How can a small protein cover exposed hydrophobic side chains when charged and polar groups lie right beside them? That is the difficulty at this site on a leucine-rich repeat-containing N-terminal plant-type domain-containing protein from ginger, Zingiber officinale, where phenylalanines and leucines mingle with aspartates.

Target: MHHAITTDPKNITGDWSDPLVCNYTGVYCTTTLANPSQITVTGIDLNHGVLQGSLPVELSLLSDLTLLHLNSNAFRGTLPGSLKNLRLLYELDVSNNQLGGGFPSVILELPSLRFLDIRFNRLCGDVPSCLFDLPLDALFLNDNHFTFSI

Starting minibinder: DEDDEILFHVAVVDSDDDDDTFHVFVVEDSSKKPIKNFLKLVRSSERYKNAKIRKVDPDMSVEEIFEYAKEHFDDDLDEYLKEE

Backbone model:
Amino acid sequence: MHHAITTDPKNITGDWSDPLVCNYTGVYCTTTLANPSQITVTGIDLNHGVLQGSLPVELSLLSDLTLLHLNSNAFRGTLPGSLKNLRLLYELDVSNNQLGGGFPSVILELPSLRFLDIRFNRLCGDVPSCLFDLPLDALFLNDNHFTFSI
Amino acid sequence: DEDDEILFHVAVVDSDDDDDTFHVFVVEDSSKKPIKNFLKLVRSSERYKNAKIRKVDPDMSVEEIFEYAKEHFDDDLDEYLKEE
Repeated sequence: MHHAITTDPKNITGDWSDPLVCNYTGVYCTTTLANPSQITVTGIDLNHGVLQGSLPVELSLLSDLTLLHLNSNAFRGTLPGSLKNLRLLYELDVSNNQLGGGFPSVILELPSLRFLDIRFNRLCGDVPSCLFDLPLDALFLNDNHFTFSI
Repeated sequence: DEDDEILFHVAVVDSDDDDDTFHVFVVEDSSKKPIKNFLKLVRSSERYKNAKIRKVDPDMSVEEIFEYAKEHFDDDLDEYLKEE
């Protein structure tokens, strides 16, 4: 992984390249249907980890990822555009961080997304109306600096 | 500049498949202008045009909002909840 995460005081991300990565706290795996002897990462839940820095673009390499929960950390910057490569991403929770900039347009390119929580950040600008055409089951936008234009 | 600060708990929670009713949970603020425009955008959506709008307490957690919605939905909603 690139060193986009600048502080990891619990050493949560320290050895993600290890073949035994599925034993690490916050990492969830399953076997693939195409090759049942092969294990792949399907979930990351690293909430309340006091992580700092930006979201690493290497997250997009976890192509079987369905769940990404990084809530309640101190991440800054924006959501990487490369996240659109996560074609199976079902739940995205990056709430309670320090994310900034305009509405993260990569969200509109996530075909499997059903749960989105981006509340409690520093996001600004207009929320695109096409967000409300996505097949979301849950959407949390509060406690940002968004505007809503008609 | 107070109008640029949005204090909404917005949850769109799917009803069961038989009802197709969505719930939009909002925190009301004193300005009301950002909520009004937000609701117009929700109403413009084919998916959410008939959503039921619910006002929630600013202090409600995600779990509390989903528990409230569970009283109106079947057990499939439990798959959307996350334990802390």

All structures are computed, and every change in binding reflects a model's rating of the interface, not a measurement. Residues numbered above 100 belong to the target, the others to the binder. Each mutant is made from and compared with the baseline, the best design so far.

Problem. Val27, in the binder's second strand, has no steady target contact. What does V27A do?

Solution. Predicted affinity increases, and V27A enters the baseline. The binder shifts: Ala27 packs on target Phe148, and Val24 pairs its backbone with Asp137 and Leu139, while first-strand residues Phe8 and Ala11 lose their packing. The smaller side chain probably lets the second strand settle against the target.

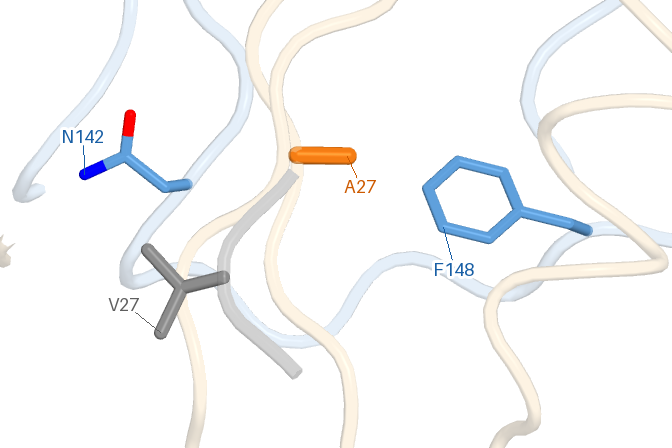
V27A near target Asn142 and Phe148, with the old binder overlaid on the new pose (old side chain gray, new orange, target blue). The close-ups each come from a single predicted structure, whose polar contacts are dashed; a bond that most other predictions lack is treated as absent in the text.

Problem. Loop residue Asp19 has no steady contact, Asn37 in the first helix packs on Phe148 and hydrogen-bonds to its backbone, and loop residue Tyr48 packs on Phe132 and bonds to the Leu134 and Leu136 backbone. What follows from D19P, N37A and Y48F?

Solution. The combination is predicted to be deleterious, and the binder cannot be placed reliably. Losing the tyrosine hydroxyl may matter, but no mutation is isolated.

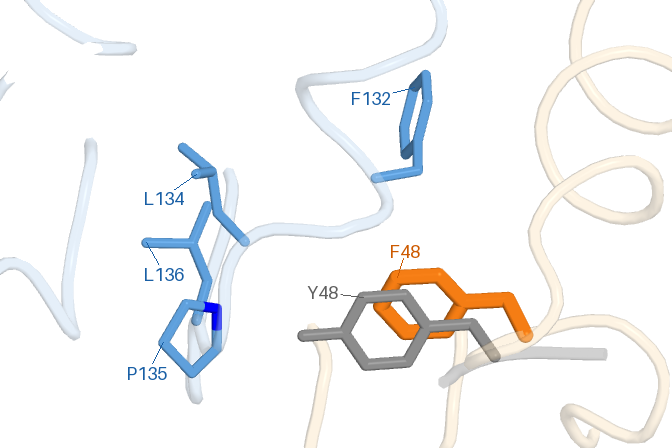
Y48F with target Phe132, Leu134, Pro135 and Leu136.

Problem. How does N37R alone fare, replacing the asparagine that bonds to Phe148?

Solution. Predicted affinity decreases. Arg37 only grazes Phe148, the binder moves, and Val24 loses its backbone pairing. The long, charged side chain probably fits poorly beside this hydrophobic patch.

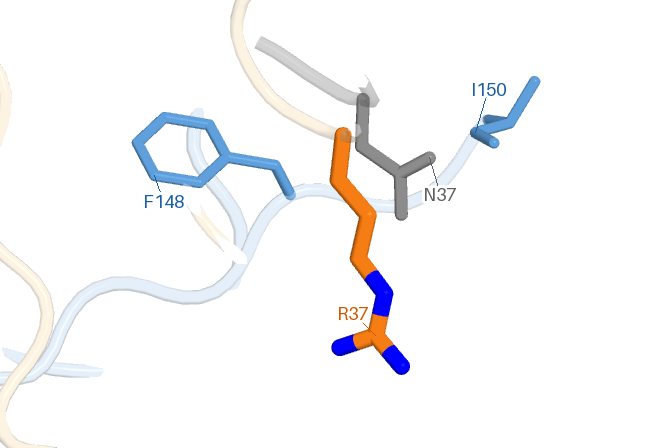
N37R with target Phe148 and Ile150.

Problem. Helix residue Phe38 packs on Phe132 and Phe148. Ser45 and Tyr48, in the following loop, touch Phe132 and bond to nearby target backbone. What about F38M, S45H and Y48N?

Solution. The predicted effect is negative. Met38 keeps both partners and His45 bonds to Ser129 and Asp133, but Asn48 bonds to the Phe132 backbone instead of Leu134 and Leu136. The new polar contacts may not repay the lost aromatic rings.

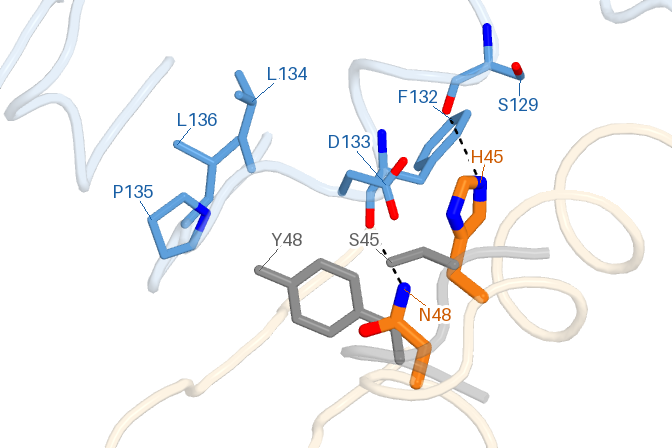
S45H and Y48N with target Ser129 and Phe132 through Leu136.

Problem. Loop residue Arg47 packs on Leu134 and Pro135. What happens with R47K?

Solution. Although the charge is preserved, predicted affinity falls, and the model finds no trustworthy placement. Arginine's broad, flat end may suit this loop better, though that remains conjecture.

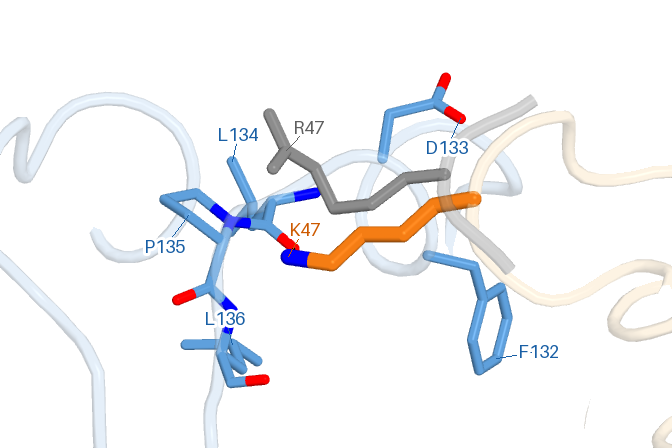
R47K with target Phe132 through Leu136.

Problem. Second-strand His23 bonds to the Leu136 backbone, helix residue Lys36 has no steady contact, and Asn37 bonds to Phe148. What do H23K, K36L and N37A do?

Solution. Together they are predicted to be neutral, so the baseline stands. Lys23 forms a salt bridge with Asp137, Leu36 stays clear of the target, and Ala37 still packs on Phe148. Either the lost hydrogen bonds are dispensable or gains offset them.

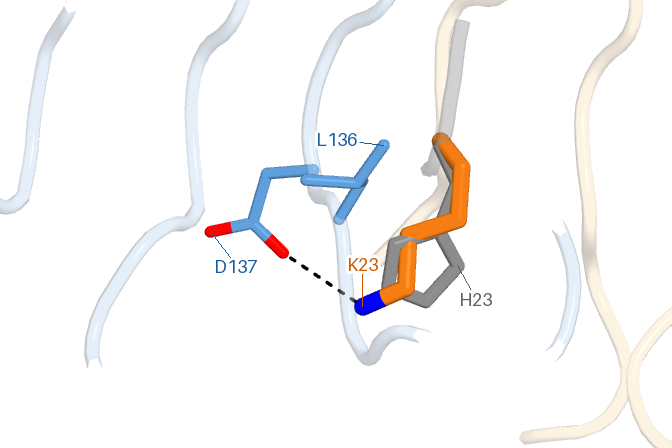
H23K with target Leu136 and Asp137.

Problem. First-strand Phe8 now lacks a steady contact, His23 bonds to Leu136, and Val24 pairs with Asp137 and Leu139. How do F8Y, H23Q and V24A fare?

Solution. Predicted affinity drops. Tyr8 gains no contact, Gln23 takes over the backbone bond to Leu139, and Ala24 hardly reaches that residue. Alanine favors strands less than valine does, which may help disturb the pairing.

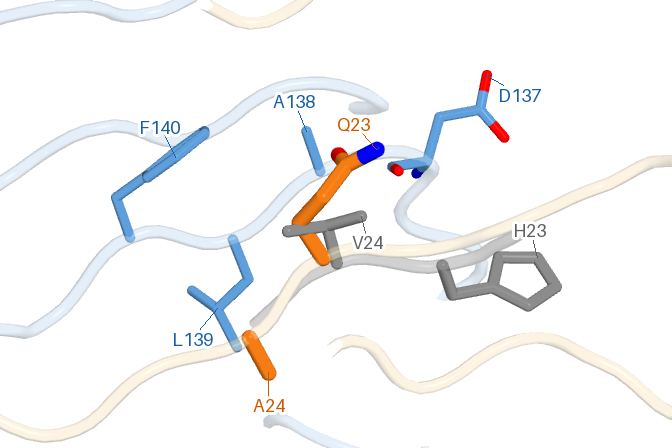
V24A and H23Q along target Asp137 through Phe140, with the old binder overlaid on the new pose.

Problem. Pro34 in the first helix and Leu77 in a loop have no steady contacts, while Val62 in the second helix packs on Phe140. What comes of P34Q, V62P and L77D?

Solution. The set is predicted to be beneficial, and all three join the baseline. Gln34 bonds to the Phe148 backbone, Pro62 packs on Arg119 as well as Phe140, and Asp77 remains off the interface. Either new contact could contribute, but the credit cannot be divided.

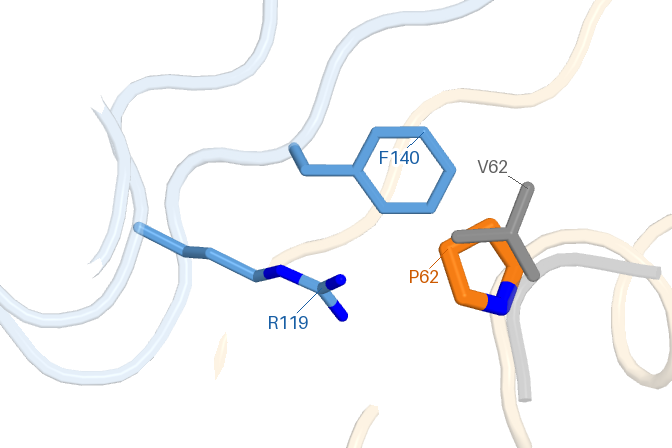
V62P with target Arg119 and Phe140.

Problem. Second-strand Glu28 packs on Asn142 and bonds to the backbone of Asp143, close to that residue's negative charge. What does E28N change?

Solution. Predicted affinity rises, and the baseline takes E28N. Asn28 keeps both contacts and adds a hydrogen bond to the Asp143 side chain. A short, neutral amide apparently replaces repulsion with a well-placed donor.

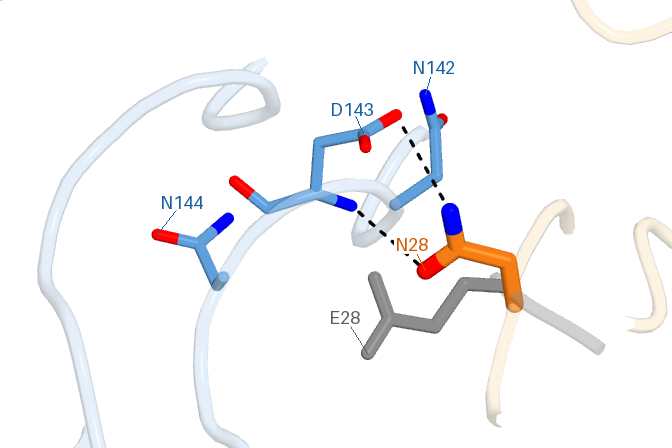
E28N with target Asn142, Asp143 and Asn144.

Problem. Val24 pairs with the target backbone, helix residue Leu41 packs on Ser129, Phe132, Phe148 and Ile150, and loop residue Met60 brushes Arg119. What about V24W, L41Q and M60D?

Solution. The predicted effect is strongly negative. Trp24 packs on Ala138 and Phe140 but loses the Asp137 pairing. Gln41 bonds to the Ser149 backbone but leaves Ser129 and Ile150, and Asp60 still just brushes Arg119. Disturbed pairing and a polar group among hydrophobic residues are both plausible causes.

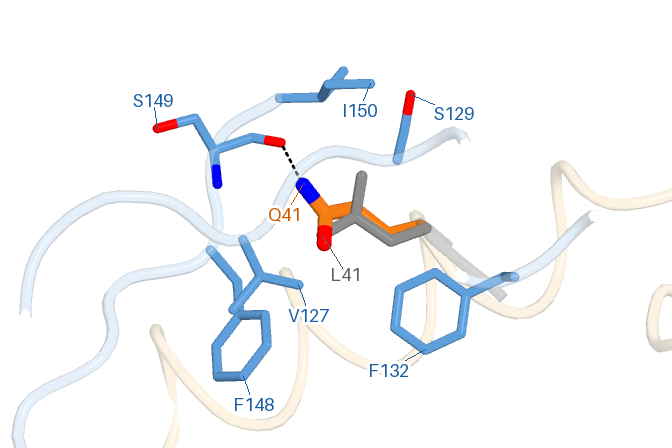
L41Q with target Val127, Ser129, Phe132 and Phe148 through Ile150.

Problem. Second-strand Phe22 grazes Asp137, Asn37 contacts Phe148 and Ile150, and Phe38 packs on Phe132 and Phe148. What do F22H, N37D and F38V do?

Solution. Predicted affinity decreases sharply. His22 has no steady contact, Asp37 scarcely meets its partners, and Val38 loses Phe132. The binder shifts and Val24 comes unpaired. Adding charge and removing bulk may together unseat the helix.

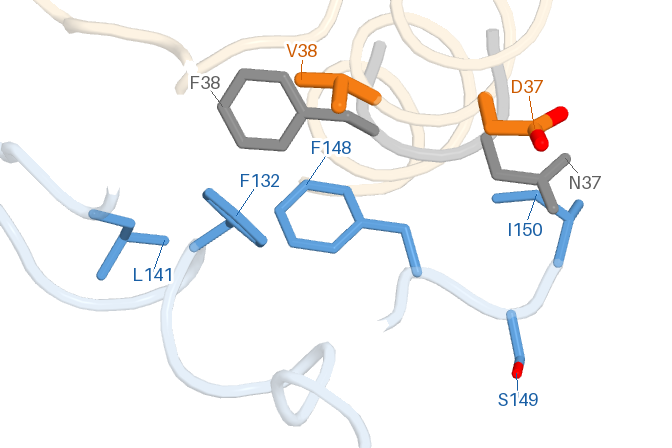
N37D and F38V with target Phe132, Leu141, Phe148 and Ile150.

Problem. Loop residue Asn50 has no steady target contact. What is the effect of N50D?

Solution. It is predicted to be deleterious. Asp50 makes no steady contact either, so the contacts offer no explanation.

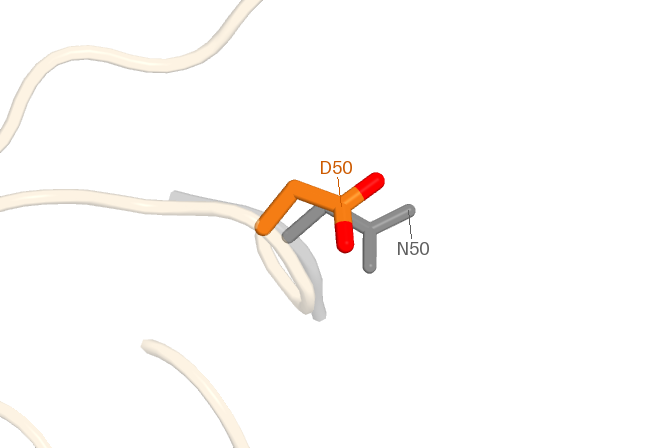
N50D, with no target residue near enough to draw.

Problem. Ala27 packs on Phe148. How does A27W fare?

Solution. Predicted affinity falls steeply, even though Trp27 touches both Leu141 and Phe148. Since alanine also outperforms valine here, space between strand and target is probably tight.

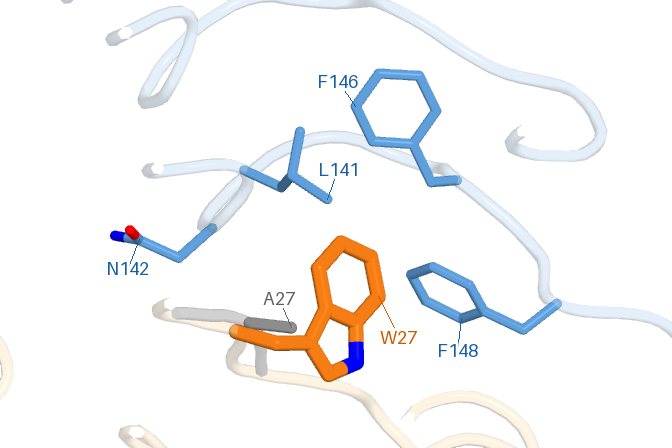
A27W with target Leu141, Asn142, Phe146 and Phe148.

Problem. Asn28 packs on Asn142 and hydrogen-bonds to Asp143. What happens with N28K?

Solution. The predicted effect is negative. Lys28 forms a salt bridge with Asp143 but loses the bond to its backbone. With asparagine ahead of both glutamate and lysine, hydrogen-bond geometry seems to count for more than opposite charge.

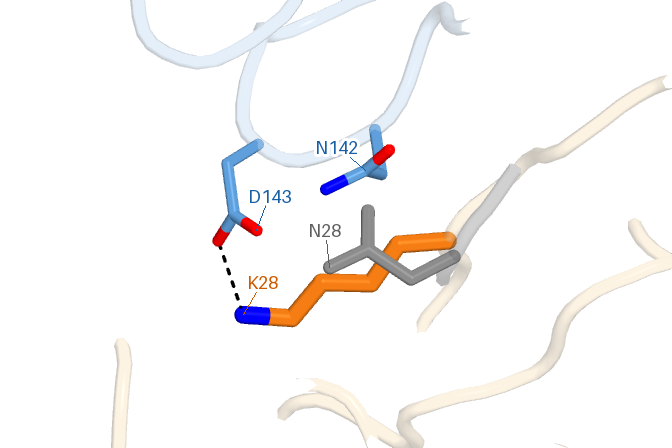
N28K with target Asn142 and Asp143.

Problem. Met60 lightly touches Arg119. What does M60D do by itself?

Solution. Predicted affinity is essentially unchanged, and Met60 stays in the baseline. Asp60 touches Arg119 just as lightly, with no salt bridge. The earlier triple mutant's large predicted loss therefore probably comes from V24W, L41Q or both.

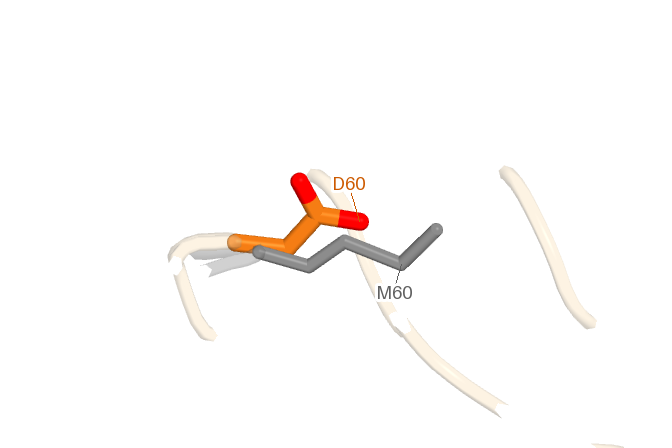
M60D, with no target residue near enough to draw.

Problem. Second-strand Phe25 packs on Phe132 and Leu139. What follows from F25Q?

Solution. The mutation is predicted to be strongly deleterious. Gln25 keeps Leu139 but loses Phe132, and His23 no longer bonds to Leu136. A polar amide likely cannot replace the ring against this hydrophobic surface.

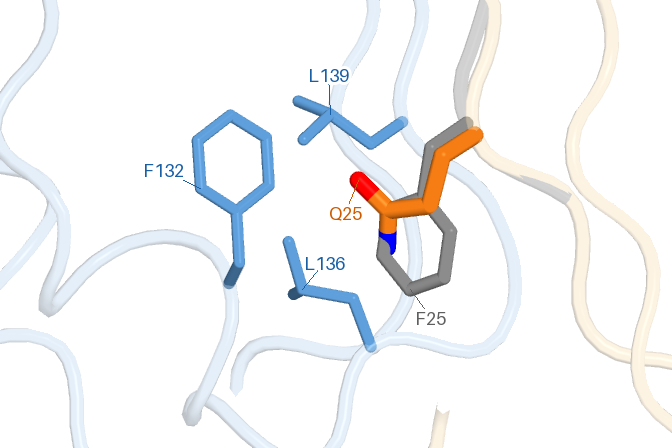
F25Q with target Phe132, Leu136 and Leu139.

The best design carries V27A, E28N, P34Q, V62P and L77D. Its interface is modelled with confidence, and its predicted affinity is far above that of the starting design.

Final sequence: DEDDEILFHVAVVDSDDDDDTFHVFVANDSSKKQIKNFLKLVRSSERYKNAKIRKVDPDMSPEEIFEYAKEHFDDDDDEYLKEE

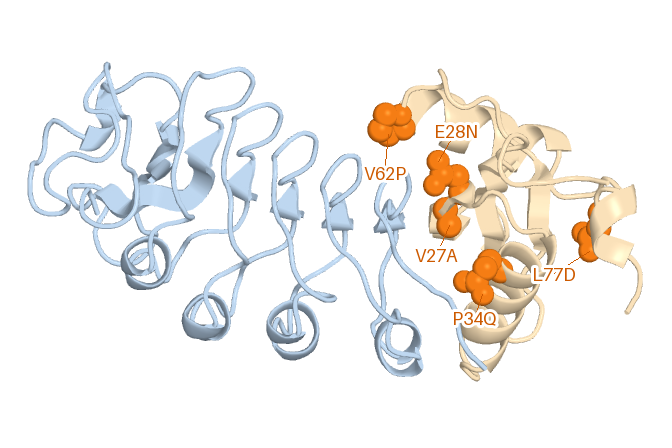
The final complex, with the target pale blue, the binder pale orange and the changed side chains as orange spheres.

For this target, the predictions favor a binder strand whose Val24 and Val26 pair with the target backbone at Asp137, Leu139 and Leu141. That strand needs a large hydrophobic side chain at 25, a small one at 27 and a short, neutral hydrogen-bond donor at 28. Alongside it, Phe38 and Leu41 cover Phe132 and Phe148, while Arg47 and Tyr48 hold the target loop from Leu134 to Leu136. Gln34 and Pro62 add contacts at the edges, though these two, like positions 24, 38, 41 and 48, are tested only in combinations.

The predictions disfavor bulk at 27, glutamine at 25, charge at 28 or 37, lysine at 47 and, for unclear reasons, aspartate at 50. An extra contact or salt bridge does not by itself raise predicted affinity.